Researcher: The target is an acyl carrier protein from Micromonosporaceae, and the site mixes acidic side chains, small hydrophobic groups and exposed backbone. How can an antibody cover such a surface while replacing the hydrogen bonds it makes with water?

Target: MTLDDELYDDVTTLLANHCAVDPARVGPTTQLFDELGLDSLDLIGMAQALQSKYSVALDNEGIAEIRTVGDVVAFVRRRMSDRVAGAGAGESTVLER

Starting Fv: VH: EVQLVESGPGLVQPSQSLSITCTVSGFSLEEGSIHWVRQSPGKGLEWLGVIFVTGRIKYNAAFISRLSITKDNSKSQVFFKMNSLQPNDTAVYYCDRSDDDILGMDYWGQGTLVTVSA VL: DVLMTQSPLSLPVSLGDQASISCRSSQTVVSAYGNIYLEWYLQKPGQSPKLLIYKGSNRFYGVPDRFSGSGSGTDFTLKISRVEAEDLGVYYCFQSFHSPYTFGGGTKLEIK

The predicted pose of the binder on its target:
């Protein structure tokens, strides 16, 4: 199982358990608003859950560009890659001074 | 500890309504969704519907015309109402929890037997 | 509706035997990315059903490793490597992929 498969599973689970969406309706090009009937509060709630689970920051401008289920997966995957790249580069705590 | 307890009428006359209360403890209705399932000799286990943490509801289409699920988060209670009962609605009715981290109905109530007179 | 067909309906065993229970769905319960929306439950006599396996193959907390789930697409199997007395009861598969969510008809595991 790849990282994308795991992310897709988690997004599908959030849609199913919090937004009343059948898993069978979920594909990578599925429109969150037009097809699944989500509103912006649903998307914000999903983003908060994904931030907590994957320990990533999902910025408001990135969230605003999300339209499809695949967009959510790609956004989280990118933020996870940014976190790992920072850690792999010897990330240190930087105090604002 | 997580517990769910169904409280229902036991005996119901044909064409009457059934009301069951599911009282939960050990978790918040803002943290877990509640499914309703019944079990009968003729039909086995049947999924009837779910009320999600958000208050959104999904009904089994076969029951949607006569079934209503609601909840009161502050009382830790979920309410099940089914209209127009017939003898083949005789079953044990369960409420059960769905966990966000584990796809599945991980905690079940003990069930309440509802008998509809023939 | 997705029809879940279990076989056998009754499975008589001796303690210590391996047991194998089949569940077949009339439509796939697996997503395009391979995520499996198939669960197994055990109902012991006089008890409510209890979750054994979720996502096709994951054991729920506290379930012994003699239980294993496998399969994909429409064809799923629950195996018990060495049956113990506490394993006796009725096993149900369940799909949560396509509403209405549906159970199999059950397989009764019982002593020969």
């Amino acid at each position: 199982m790849t990282l994308d498969d795991e992310l897709y599973d988690d997004v599908t689970t959030l849609l199913a358990n919090h937004c009343a969406v059948d898993p069978a309706r979920v594909g990578p090009t599925t429109q969150l608003f037009d097809e699944l009937g989500l509103d912006s509060l649903d998307l914000i709630g999903m983003a908060q859950a994904l931030q907590s689970k994957y320990s990533v920051a999902l910025d408001n401008e990135g969230i605003a560009e999300i339209r499809t289920v695949g967009d959510v997966v790609a956004f989280v995957r990118r933020r996870m890659s940014d976190r790992v790249a920072g850690a792999g580069a010897g990330e240190s705590t930087v105090l604002e001074r | 500890e997580v517990q769910l307890v169904e409280s229902g009428p036991g005996l119901v006359q044909p064409s009457q309504s059934l009301s069951i209360t599911c009282t939960v403890s050990g978790f918040s209705l803002e943290e877990g969704s509640i499914h309703w399932v019944r079990q009968s000799p003729g039909k086995g286990l049947e999924w009837l519907g779910v009320i999600f943490v958000t208050g959104r509801i999904k009904y089994n289409a076969a029951f949607i015309s006569r079934l209503s699920i609601t909840k009161d988060n502050s009382k830790s209670q979920v309410f099940f109402k089914m209209n127009s009962l017939q003898p083949n609605d005789t079953a044990v009715y369960y409420c059960d929890r769905s966990d966000d981290d584990i796809l599945g109905m991980d905690y079940w109530g003990q069930g309440t037997l509802v008998t509809v007179s023939a | 509706d997705v029809l879940m067909t279990q076989s056998p309906l009754s499975l008589p065993v001796s303690l210590g035997d391996q047991a194998s229970i089949s569940c077949r769905s009339s439509q796939t319960v697996v997503s395009a990315y391979g995520n499996i929306y198939l669960e197994w439950y055990l109902q012991k006599p006089g008890q409510s059903p209890k979750l054994l396996i979720y996502k096709g193959s994951n054991r729920f907390y506290g379930v012994p490793d003699r239980f294993s789930g496998s399969g994909s697409g429409t064809d799923f199997t629950l195996k018990i490597s060495r049956v113990e007395a506490e394993d006796l009861g009725v096993y149900y598969c369940f799909q949560s992929f396509h509403s209405p969510y549906t159970f199999g008809g059950g397989t009764k595991l019982e002593i020969k």

Modeller: Structures and outcomes here come from computed predictions of the interface, not from measurements. HC and LC mark the antibody's heavy and light chain residues, all others are the target's, and numbering is sequential along each chain.

Researcher: What does HC L103->W + LC S96->G + LC F97->P do?

Modeller: It is predicted to destabilize the complex greatly. Originally HC L103 rests on target T13, while LC F97 covers P23 and A24 and makes a backbone hydrogen bond with A24. Proline could disturb that bond, but the variant has no reliable pose to check.

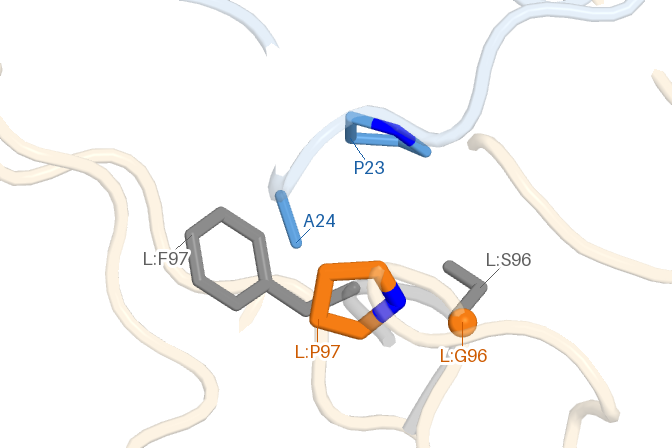
LC F97->P and LC S96->G near target P23 and A24, with old side chains gray, new ones orange and target residues blue. Only one of the repeated predictions is pictured each time, with dashes for its possible hydrogen bonds; some don't hold up in repeat predictions, and the text doesn't count them.

Researcher: And HC L103->M + LC N35->D?

Modeller: Strong destabilization is predicted here too, with no dependable placement. LC N35 lies against target D9, so aspartate would plausibly bring two negative charges together. The methionine's share cannot be separated out.

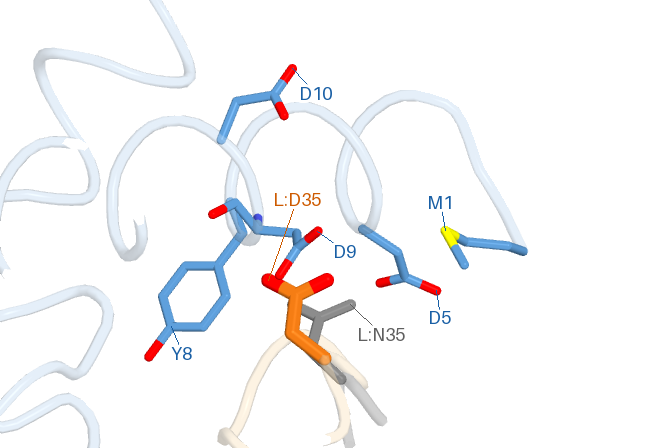
LC N35->D, laid onto the earlier pose, near target D5, D9 and D10.

Researcher: What about HC V53->I + HC T54->K + LC S99->L?

Modeller: The modelled complex is far less stable, and its geometry uncertain. Both original HC residues contact target H18, with HC T54 bonding to its backbone, while the backbone of LC S99 bonds to D22. Larger side chains may crowd these contacts.

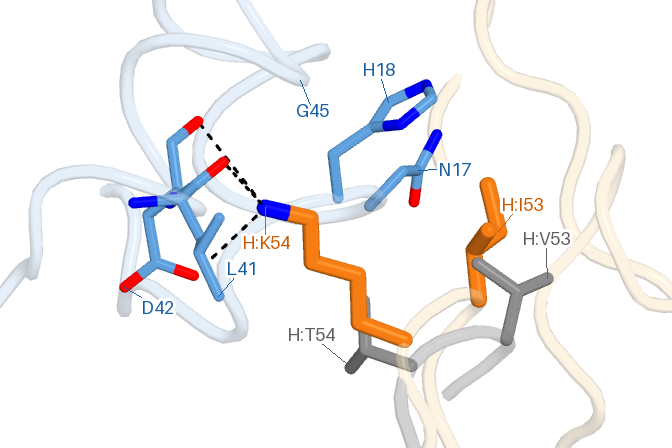
HC T54->K and HC V53->I near target N17, H18 and D42.

Researcher: How does HC L103->F fare alone?

Modeller: Predicted stability is essentially unchanged, so the starting sequence remains the working design. Phenylalanine keeps leucine's contact with target T13 and also reaches A16, N17 and P23. There is room for a ring, but touching more surface brings no evident benefit.

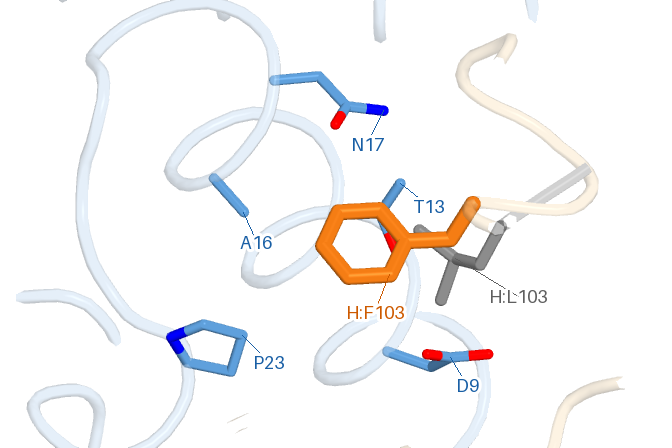
HC L103->F among target T13, A16, N17 and P23.

Researcher: And HC F52->T?

Modeller: This mutation is predicted to stabilize the complex greatly, and it enters the working design. Phenylalanine lies across target A16, N17 and A20. Threonine contacts N17, H18 and A20 and hydrogen bonds to the H18 backbone. Nearby, HC S33 gains a bond to the N17 backbone, HC R56 gains one to the G37 backbone, and HC D100 reaches L14. The smaller, polar side chain probably lets the HC loops settle around the end of this target helix.

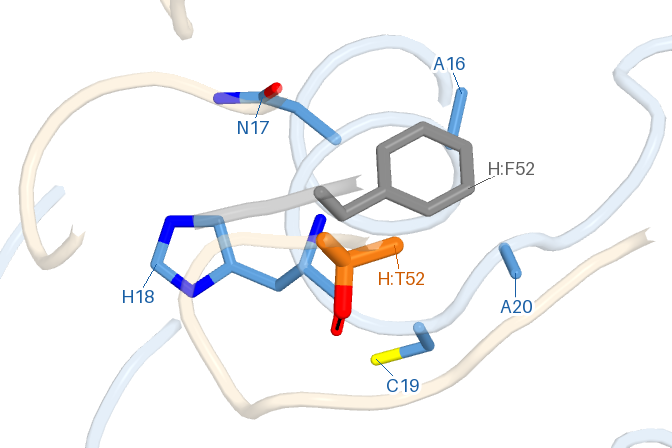
HC F52->T beside target N17, H18 and A20.

Researcher: From there, what does HC T52->F + LC S99->A give?

Modeller: A large predicted destabilization. Restoring the ring removes threonine's bond to target H18, along with the neighbours' contacts to G37 and L14. LC A99 only grazes D22, losing serine's backbone bond. The reversal likely explains much of the loss, though alanine may add to it.

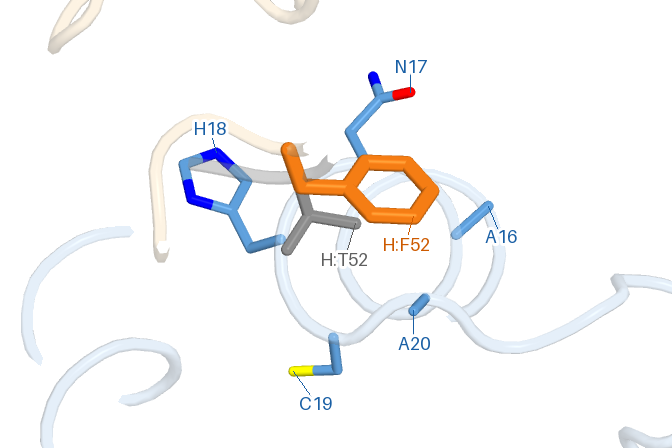
HC T52->F beside target N17, H18 and A20.

Researcher: What about LC S31->E + LC S99->R?

Modeller: The pair is predicted to destabilize the complex severely. LC S31 has no persistent target contact, whereas LC S99 bonds to D22. Glutamate adds negative charge near an acidic target and arginine adds bulk, but without a trustworthy pose the cause stays open.

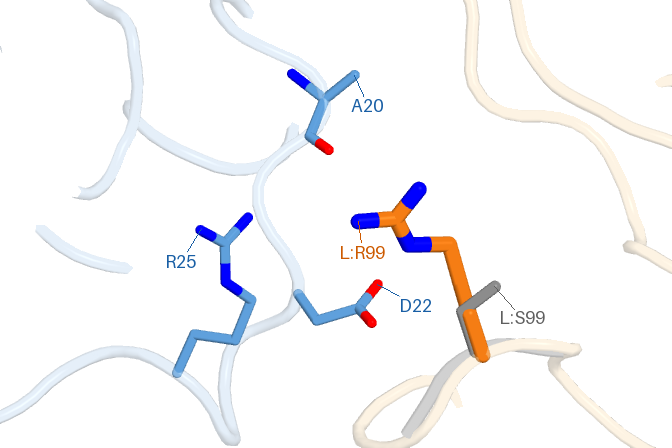
LC S99->R, laid onto the earlier pose, near target A20, D22 and R25.

Researcher: And HC G32->A + HC T52->F + HC R56->Q?

Modeller: Predicted stability falls sharply, and no clear pose emerges. HC G32 has no steady contact to lose. The other mutations remove the hydroxyl beside target H18 and the positive charge paired with D42, both plausible costs.

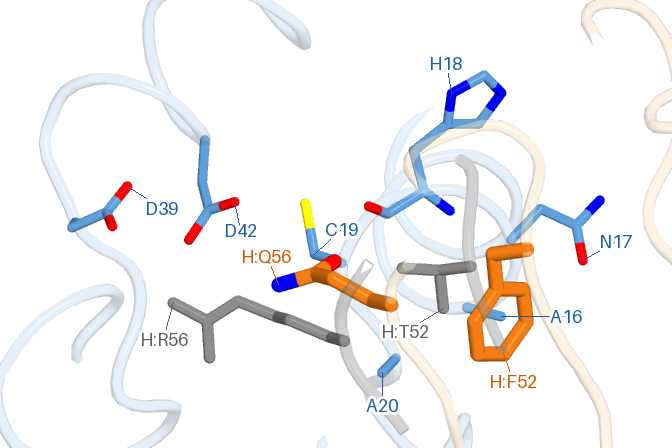
HC T52->F and HC R56->Q near target H18, C19 and D42.

Researcher: What happens with HC R56->K + LC H98->Q?

Modeller: Together they are predicted to stabilize the complex, and both are carried forward. Lysine keeps the contact with target C19 and the D42 salt bridge, although arginine's bond to G37 goes. LC Q98 sits more loosely against A24 than histidine does, while neighbouring LC S99 gains another hydrogen bond to D22. That bond may help, but neither mutation can be credited alone.

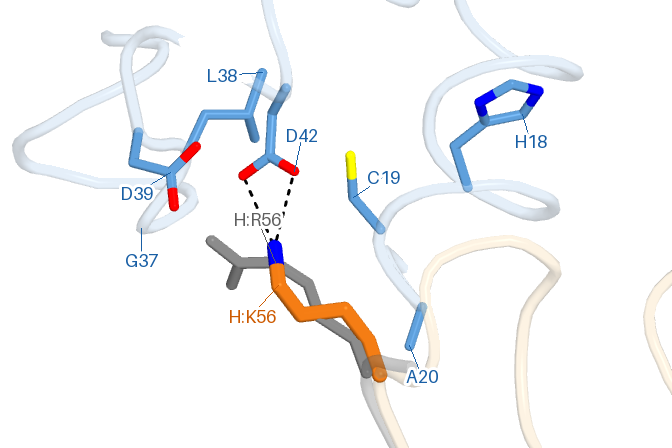
HC R56->K near target C19, G37 and D42.

Researcher: How about HC L103->Y + LC N35->S + LC F97->H?

Modeller: The prediction is about level, so the working design stands. HC Y103 still covers target T13 and A16, and LC S35 hydrogen bonds to D9. LC H97 preserves the contacts with P23 and A24, including the backbone bond. Elsewhere HC V53 gains contact with N17, while HC T54 loses packing against H18 and LC Y37 against T12, so the changes may cancel.

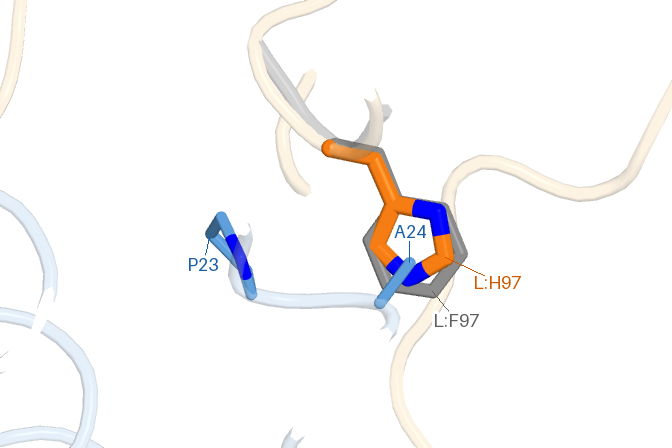
LC F97->H against target P23 and A24.

Researcher: And HC V53->T + LC F97->W + LC Y101->W?

Modeller: Computed stability hardly moves, and these are not kept. HC T53 adds hydrogen bonds to target N17 and H18, and LC W97 does the same job as phenylalanine. LC W101, however, loses tyrosine's hydrogen bond to D22, possibly offsetting the gains.

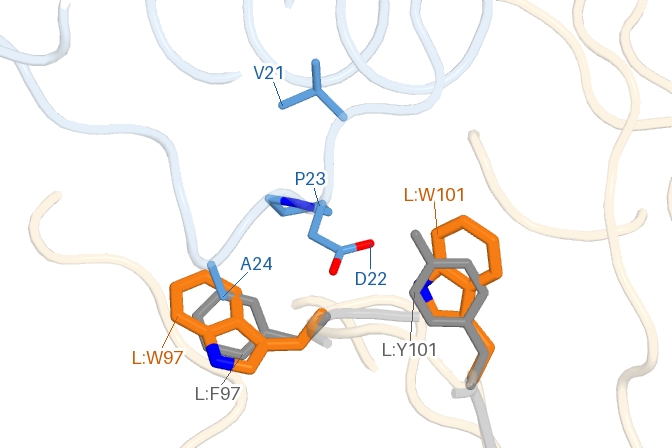
LC F97->W and LC Y101->W near target D22, P23 and A24.

Researcher: What does HC D101->N + LC Y33->D + LC K55->N do?

Modeller: It is expected to destabilize the complex greatly, leaving the pose unresolved. In the working design, HC D101 only brushes target T13, but LC Y33 covers Y8, G27 and P28, and LC K55 pairs with D9. Trading that ring for an acid while removing a positive charge probably suits this acidic patch poorly.

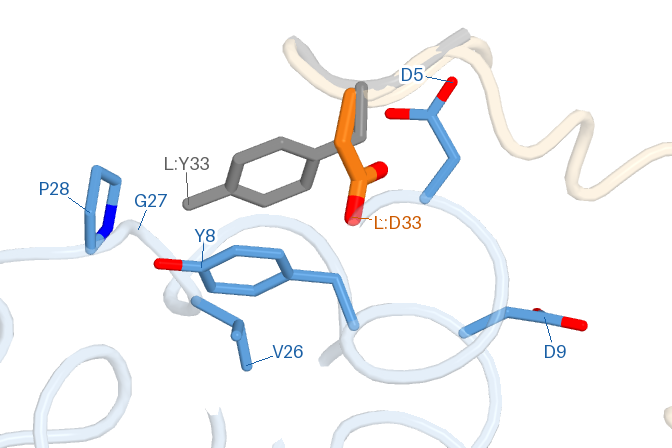
LC Y33->D, laid onto the earlier pose, near target D5, Y8, D9 and P28.

Researcher: And HC S33->T + HC T52->F + HC K56->Q?

Modeller: A much less stable complex is predicted. HC T33 loses serine's hydrogen bond to target N17, HC F52 loses the bond to H18, and HC Q56 touches C19 without the D42 salt bridge. The backbone bond from HC V53 to N17 also disappears, suggesting that the polar network around the helix end loosens.

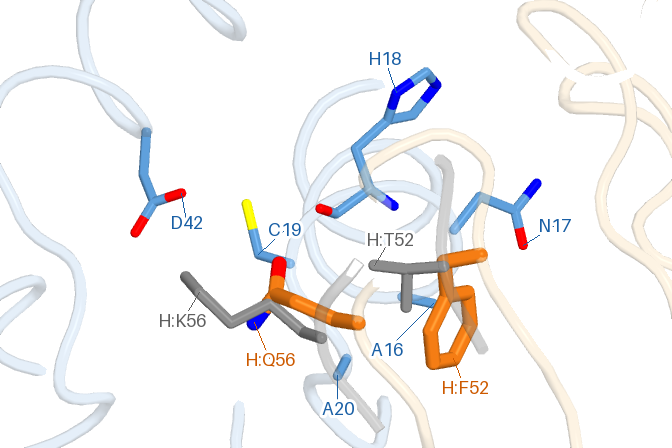
HC T52->F and HC K56->Q near target N17, H18, C19 and D42.

Researcher: What about LC Y33->F + LC S99->R?

Modeller: This design is predicted to destabilize the complex. LC F33 retains tyrosine's contacts and adds target V26. LC R99 forms a salt bridge with D22 but sits near the like-charged R25, and HC K58 loses both its own D22 bridge and its bond to the A20 backbone. Arginine may simply displace an established partner.

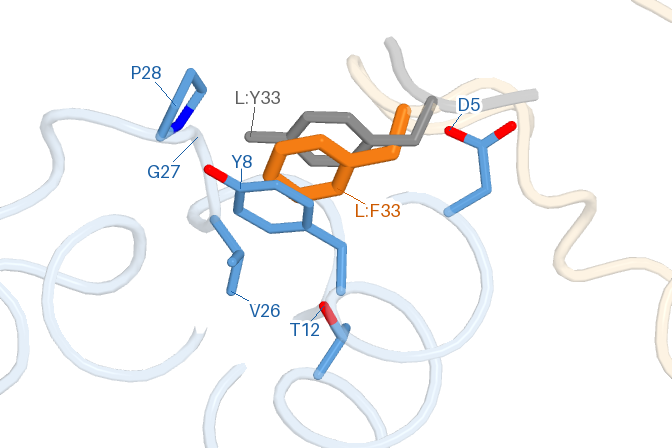
LC Y33->F near target Y8, V26, G27 and P28.

Researcher: How does HC S98->G + LC S99->G + LC Y101->R fare?

Modeller: Modelled stability drops. LC G99 keeps only the backbone bond to target D22, and LC R101 gives up tyrosine's bond to that aspartate, merely skimming A16. HC G98 loses a faint contact with N17, and HC V53 and HC K58 lose bonds to the target backbone. Well-placed hydroxyls may serve D22 better than an extra charge does.

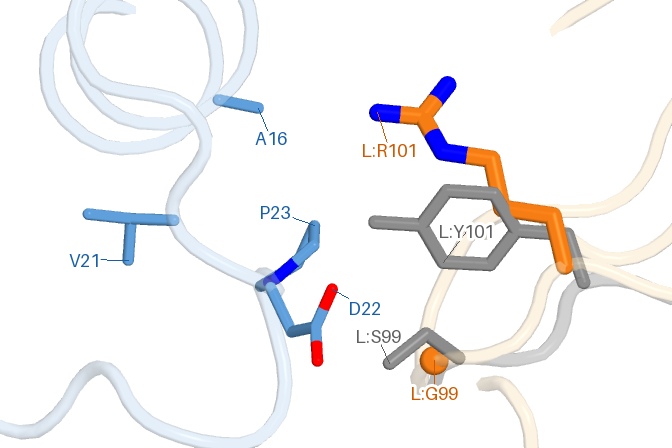
LC Y101->R and LC S99->G near target A16 and D22.

Researcher: And HC I57->T?

Modeller: It is predicted to be neutral and is not adopted. Either side chain makes only glancing contact with target A20, which may be why the change in polarity matters little.

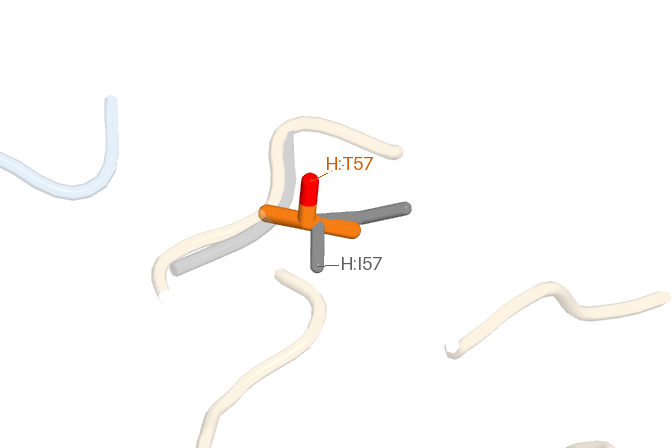
HC I57->T, with no target residue close enough to be drawn.

Researcher: What does HC D99->T + HC L103->V + LC Y37->Q give?

Modeller: Stabilization is predicted, and this becomes the working design. HC V103 keeps target T13 and A16 and adds P23. LC Q37 holds P23 but releases T12, and HC V53 gains packing against N17. HC T99, like aspartate, only brushes T13 and N17. Removing a negative charge near an acidic target could help, as could a closer fit around P23, but these effects are not isolated.

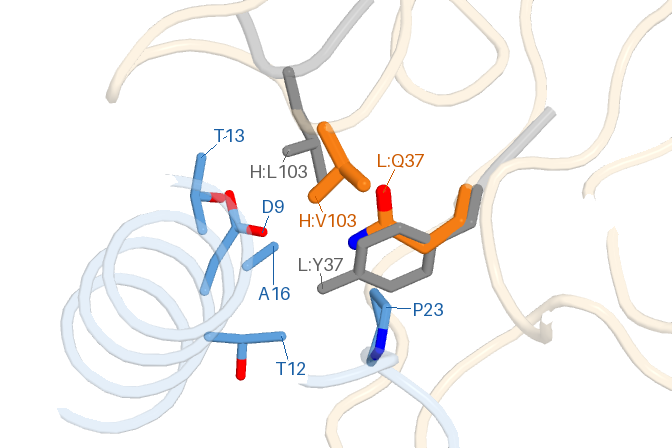
HC L103->V and LC Y37->Q near target T12, T13, A16 and P23.

Researcher: Which design is best overall?

Modeller: That one, which is predicted to form a far more stable complex than the start. It carries HC F52->T + HC R56->K + HC D99->T + HC L103->V + LC Y37->Q + LC H98->Q.

Final Fv: VH: EVQLVESGPGLVQPSQSLSITCTVSGFSLEEGSIHWVRQSPGKGLEWLGVITVTGKIKYNAAFISRLSITKDNSKSQVFFKMNSLQPNDTAVYYCDRSTDDIVGMDYWGQGTLVTVSA VL: DVLMTQSPLSLPVSLGDQASISCRSSQTVVSAYGNIQLEWYLQKPGQSPKLLIYKGSNRFYGVPDRFSGSGSGTDFTLKISRVEAEDLGVYYCFQSFQSPYTFGGGTKLEIK

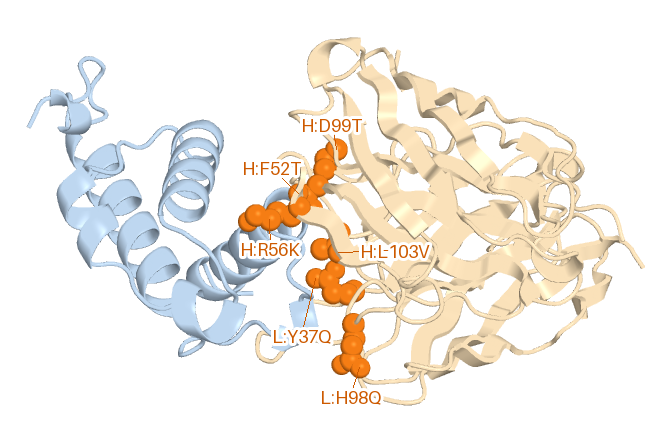
The whole final complex, with the target pale blue, the binder pale orange and side chains that differ from the start as orange spheres.

Researcher: So what does this target want from a binder?

Modeller: The predictions favor small hydrogen-bonding side chains around target N17 and H18. Threonine at HC 52 has the clearest support, in a network with HC S33, HC T54, HC D100 and the HC V53 backbone. They also favor a positive partner for each contacted acid: HC K56 for D42, HC K58 for D22 and LC K55 for D9, with the hydroxyls of LC S99 and LC Y101 also holding D22.

For packing, the favored designs keep a ring at LC 33 over target Y8 and P28, and another at LC 97 over P23 and A24, where several aromatics appear to fit. Valine suffices at HC 103.

The predictions argue against phenylalanine at HC 52. More tentatively, since these mutations come in groups, they disfavor new acids near target D9, extra arginines around D22, proline at LC 97 and neutral replacements for the residues that form salt bridges.